User: The target is human coiled-coil-helix-coiled-coil-helix domain-containing protein 7 (CHCHD7): MPSVTQRLRDPDINPCLSESDASTRCLDENNYDRERCSTYFLRYKNCRRFWNSIVMQRRKNGVKPFMPTAAERDEILRAVGNMPY

The starting antibody Fv is: VH: EVQLVESGAEVKKPGSSVKVSCKASGGTFSSYAISWVRQAPGQGPEWMGMIIPKFIRAKYAQKFQGRVTITADDFAGTVYMELSSLRSEDTAMYYCAREIWNKFYYFDVWGKGTTVTVSS VL: QSVLTQPPSVSAAPGQKVTISCSGSSSNIGNNYVNWYQQLPGTAPKLLIYDNNKRPSGIPDRFSGSKSGTSATLGITGLQTGDEANYYCGTWDRSLYAGVVFGGGTKLTVL

The predicted pose of the binder on its target:
Amino acid sequence: MPSVTQRLRDPDINPCLSESDASTRCLDENNYDRERCSTYFLRYKNCRRFWNSIVMQRRKNGVKPFMPTAAERDEILRAVGNMPY
Amino acid sequence: EVQLVESGAEVKKPGSSVKVSCKASGGTFSSYAISWVRQAPGQGPEWMGMIIPKFIRAKYAQKFQGRVTITADDFAGTVYMELSSLRSEDTAMYYCAREIWNKFYYFDVWGKGTTVTVSS
Amino acid sequence: QSVLTQPPSVSAAPGQKVTISCSGSSSNIGNNYVNWYQQLPGTAPKLLIYDNNKRPSGIPDRFSGSKSGTSATLGITGLQTGDEANYYCGTWDRSLYAGVVFGGGTKLTVL
Repeated sequence: MPSVTQRLRDPDINPCLSESDASTRCLDENNYDRERCSTYFLRYKNCRRFWNSIVMQRRKNGVKPFMPTAAERDEILRAVGNMPY
Repeated sequence: EVQLVESGAEVKKPGSSVKVSCKASGGTFSSYAISWVRQAPGQGPEWMGMIIPKFIRAKYAQKFQGRVTITADDFAGTVYMELSSLRSEDTAMYYCAREIWNKFYYFDVWGKGTTVTVSS
Repeated sequence: QSVLTQPPSVSAAPGQKVTISCSGSSSNIGNNYVNWYQQLPGTAPKLLIYDNNKRPSGIPDRFSGSKSGTSATLGITGLQTGDEANYYCGTWDRSLYAGVVFGGGTKLTVL
């Protein structure tokens, strides 16, 4: 079985991997001063919100996989036009 | 209402390790950080460290750096604290406590605590 | 020895008021929000005041908090015997080894 860490690092499972990495890098660089990292946290939150809404739409329509693969997500973002997060 | 439940009390010998778990009953850890705080008899609380489970990212108090490891299993909804090289001074009540991870440093929910006793 | 300094005990009669002080430094209280916790005998701590002066739901307004400079104060009016507890201040410390710090606690006795 893949570990929790391996699943979180899988770009097909975790659509917000780069956003989480930016958030943790900010924490490390700022000695865990969370207020200095609020923009990164907001971007991560918006990323999760957006992809969760896509998952809910795909579940309703029976489209699998419910979480789009990395390639499918690129197509969805291109179709949206403006970066939603 | 969210409750935090620590694993059961432990009696340990000096030099050994203890691993305590913390599980949320009514929610997930996705919006929270989990801290471990201990309290020796007759003493004030002492922060040991914390984890932000969604990032699998831990920070430790300097006093415990090198002896404490805090980990999370999001699938199990559980946070773990392991304290190694135990000494009698580590005898205390151990609490998990949560906070909203991207906000203030206050603990809005505390577990009931679990006792770790270190004796020969 | 605690990073934050509190008096070890305070006492007052039922119906009276009491204040509990918490002294720190610019790296903690001076530049961070202060929180207060109540610990009734035999129980876990409970959040009483957060962000210097805010009360969580269920905490009556006879509990109050304030901060000035590097010191914080918990105020309790209309004392009841059920208020007998230990009270702890806590905050973030931004020094080199940043983390949460607590006071050593103040035991409140209602006589």

Model: Every structure and binding effect here is a computed prediction rather than a measurement.

User: Numbering each chain sequentially, with H: for heavy, L: for light and target residues unprefixed, what does H:R57M in CDR-H2 do?

Model: The starting design has no reliable pose, so the arginine's partners are unknown. Computed binding goes down with methionine. The pose remains uncertain, leaving no contacts to explain why.

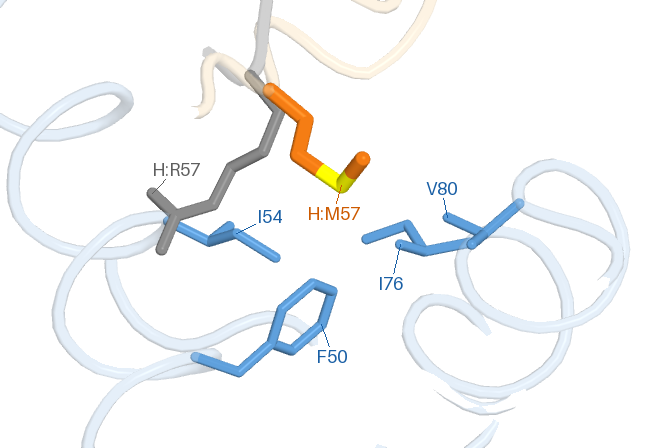
H:R57M near target F50, I54, I76 and V80, with the old binder overlaid on the new pose (old side chain gray, new orange, target blue). In every panel, a dashed line is a polar contact in that particular model; the description keeps to bonds found in a majority of the models.

User: And leucine there, H:R57L?

Model: Against the start, computed binding again goes down. This hydrophobic replacement also leaves the antibody without a convincing placement.

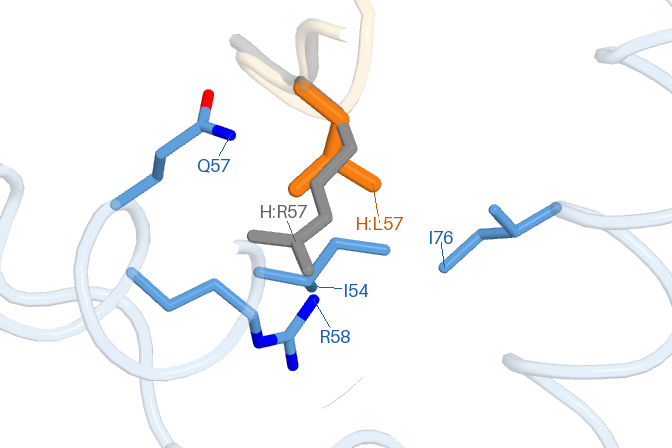
H:R57L near target I54, Q57, R58 and I76, with the old binder overlaid on the new pose.

User: What about L:A98I in CDR-L3?

Model: The alanine's contacts are likewise unknown. With the bulkier isoleucine, computed binding goes down, and the model is too uncertain to suggest a cause.

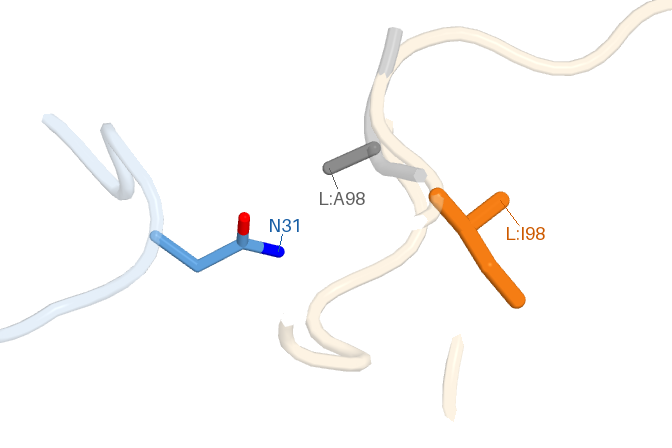
L:A98I beside target N31.

User: How does H:R57K fare?

Model: Computed binding goes up, and this variant replaces the start as the working design. In a now credible pose, the lysine lies against T24 and Y32 and forms a salt bridge with D28. Methionine and leucine cannot supply that charge. Arginine can, so lysine's shorter, slimmer shape probably matters too.

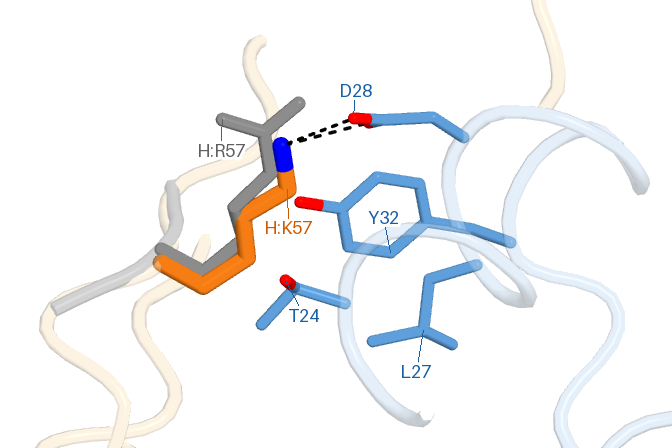
H:R57K among target T24, L27, D28 and Y32.

User: What happens with H:F55Q and H:N102G together?

Model: H:F55 in CDR-H2 rests on the helical residues S20, S23, T24 and Y44, while H:N102 in CDR-H3 touches F41. Computed binding goes down sharply, and no dependable pose remains. Losing the aromatic ring could empty a broad contact patch, and glycine could loosen the loop, but the two effects cannot be separated.

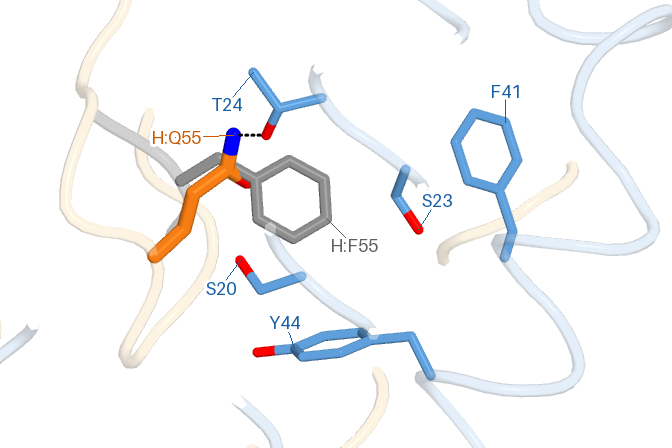
H:F55Q with target S20, S23, T24, F41 and Y44.

User: And H:N102T with L:A98L?

Model: The asparagine sits against F41, and the alanine only grazes N31. This pair sends computed binding far down, again without a trustworthy pose. Threonine's branching or leucine's bulk may crowd the interface, though neither is tested alone.

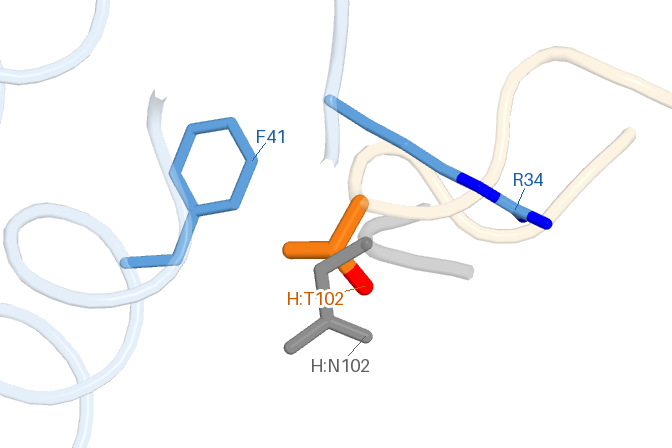
H:N102T near target R34 and F41.

User: What about H:K54V with H:N102S?

Model: H:K54 in CDR-H2 contacts Y44, and H:N102 contacts F41. Computed binding goes up by a large margin, so both changes enter the working design. Valine keeps the Y44 contact, and serine keeps F41 while adding a hydrogen bond to K45. Neighboring H:W101 also gains packing against K45, although L:L96 loses a backbone hydrogen bond to N31. The small hydroxyl side chain plausibly lets CDR-H3 settle against the helix, but valine may share the credit.

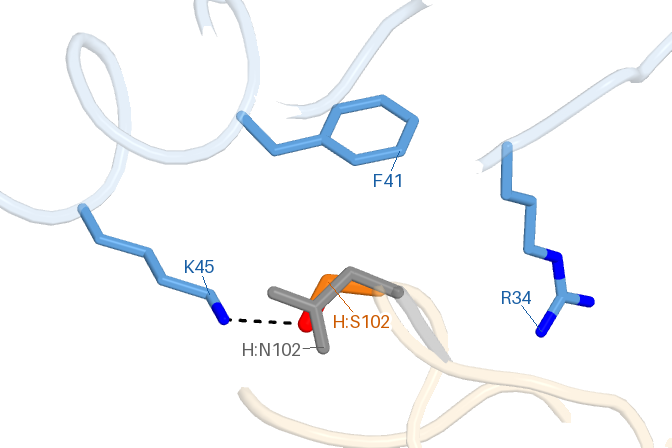
H:N102S with target R34, F41 and K45.

User: What does H:I100E do in CDR-H3?

Model: The isoleucine engages the target only through a backbone hydrogen bond to R34. Computed binding stays about level. Glutamate keeps that bond and adds a salt bridge with K45. Elsewhere, a backbone bond to R34 shifts from H:K103 to H:F104 and L:L96 regains its bond to N31, but H:V54 leaves Y44 and H:F75 leaves V4. Gains and losses may cancel, and the change is not kept.

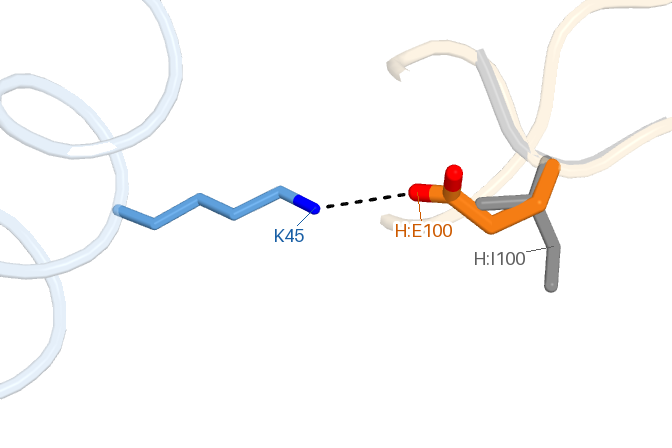
H:I100E beside target K45.

User: And removing that side chain, with H:I100G?

Model: Compared with isoleucine, computed binding is essentially unchanged, so isoleucine stays. Glycine still makes the backbone bond to R34, while H:W101 and H:K103 lose theirs and H:V54 loses Y44. The isoleucine side chain seems dispensable, though the contacts don't explain why those losses cost so little.

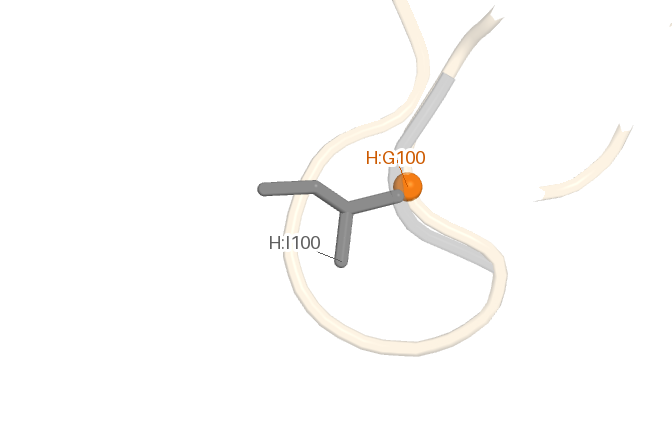
H:I100G, with no target residue close enough to draw.

User: What is the effect of H:K57V?

Model: The lysine touches T24 and Y32 and pairs with D28. With valine, computed binding goes down, and the working design keeps lysine. Valine still reaches T24 and Y32 but cannot form the salt bridge, which is the likely cost. Nearby packing also shifts: H:F55 trades T24 for F41, H:V54 loses Y44 and H:I56 loses V4. Meanwhile L:R94 comes close to the similarly charged R36.

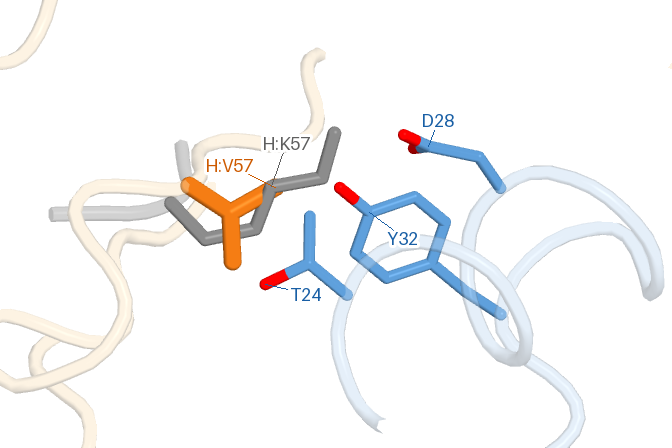
H:K57V with target T24, D28 and Y32.

User: How about H:I100D?

Model: The isoleucine again offers just its backbone bond to R34. Computed binding goes up slightly, and aspartate joins the working design. The bond persists, no contact is gained, and H:F75 loses V4, so the contacts don't account for the improvement. A short acidic side chain may suit the positive surroundings of R34 and K45, but glutamate's level result suggests charge alone is insufficient.

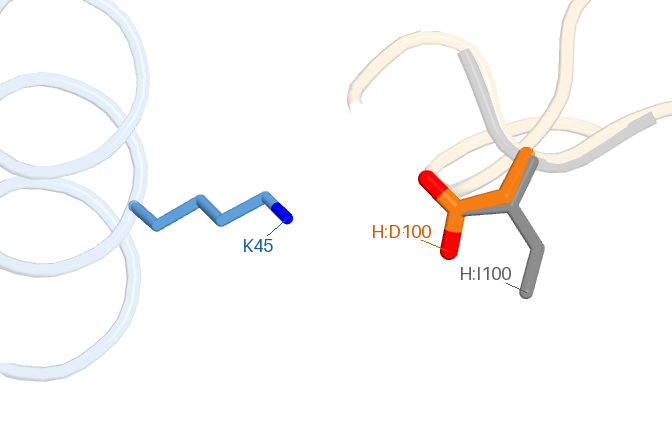
H:I100D beside target K45.

User: What does L:R94H do in CDR-L3?

Model: The arginine forms a salt bridge with D33 in a target loop. Computed binding holds roughly steady, and the change is set aside. Histidine gives up the bridge and merely brushes N31, while H:F75 picks up M1 and H:I56 loses T5. The bridge may be worth little, as is common for charge pairs exposed to water.

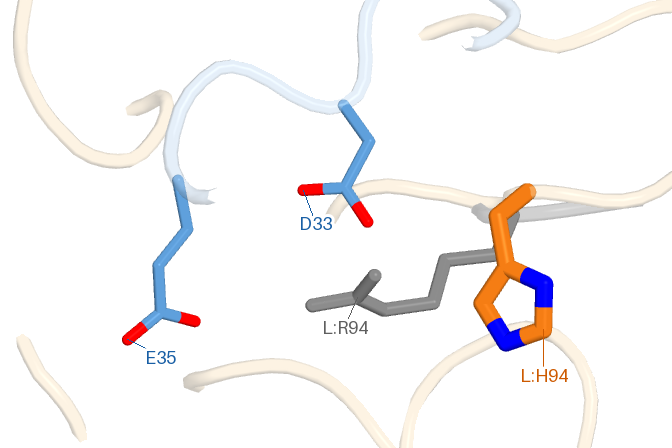
L:R94H near target D33 and E35.

User: And L:L96H in the same loop?

Model: The leucine makes only glancing contact with N31. Computed binding hardly moves, so leucine remains. Histidine makes a backbone hydrogen bond to N31, H:D74 gains a salt bridge with R7, and H:F75 meets M1. These additions apparently bring little net benefit.

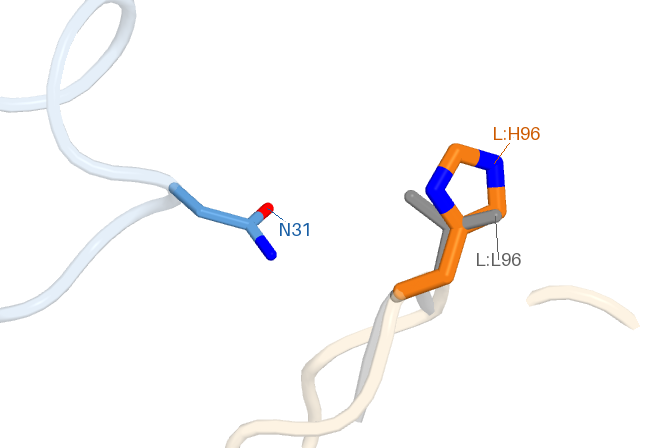
L:L96H beside target N31.

User: What about L:R94Y?

Model: This replaces the arginine paired with D33. Computed binding is about the same, and arginine is retained. Tyrosine lies against N31 and D33 and makes a backbone hydrogen bond to N31, while L:S95 loses its own bond to N31 and H:K57 loses Y32. Together with the histidine variant, this suggests a tolerant position.

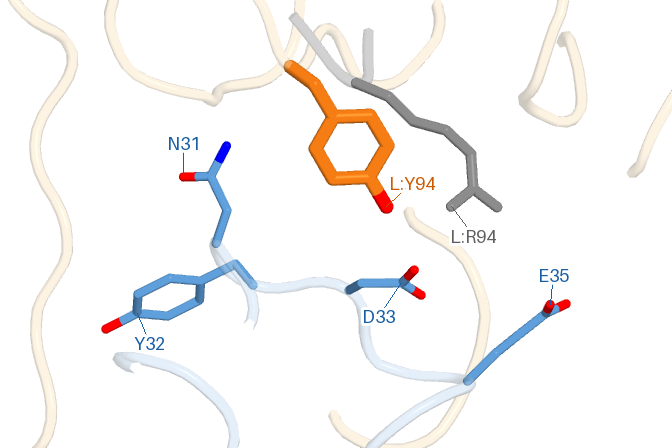
L:R94Y with target N31, Y32, D33 and E35.

User: Which design ranks highest overall?

Model: The one carrying H:K54V, H:R57K, H:I100D and H:N102S, which has a confidently modelled interface and computed binding far above the start: VH: EVQLVESGAEVKKPGSSVKVSCKASGGTFSSYAISWVRQAPGQGPEWMGMIIPVFIKAKYAQKFQGRVTITADDFAGTVYMELSSLRSEDTAMYYCAREDWSKFYYFDVWGKGTTVTVSS VL: QSVLTQPPSVSAAPGQKVTISCSGSSSNIGNNYVNWYQQLPGTAPKLLIYDNNKRPSGIPDRFSGSKSGTSATLGITGLQTGDEANYYCGTWDRSLYAGVVFGGGTKLTVL

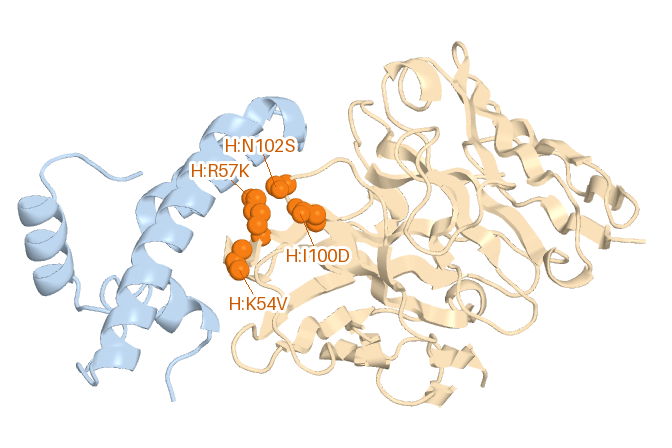
The final complex, with the target pale blue, the binder pale orange and side chains that differ from the start as orange spheres.

User: What does this target want from a binder?

Model: In CDR-H2, the predictions favor lysine at H:57 to pair with D28, beside hydrophobic side chains that cover the helices: H:F55 on S20, S23, T24 and Y44, and H:I56 on V4, T5 and L8.

In CDR-H3, the favored design lays aromatic H:W101 across F41, Y44 and K45, with a small hydrogen-bonding serine at H:102, tested only alongside valine at H:54. Target R34 is held by a salt bridge from H:E99, by H:Y105 and by backbone hydrogen bonds, while H:M50, H:K57, H:K59 and L:W92 surround Y32. Most of these positions are never varied, so their importance is inferred from the model. Aspartate has a slight edge at H:100, and L:94 and L:96 tolerate the replacements tried.

The predictions argue against arginine or hydrophobic residues at H:57, and against pairing glutamine at H:55 with glycine at H:102. They also disfavor extra bulk at L:98, whether as isoleucine alone or as leucine combined with threonine at H:102.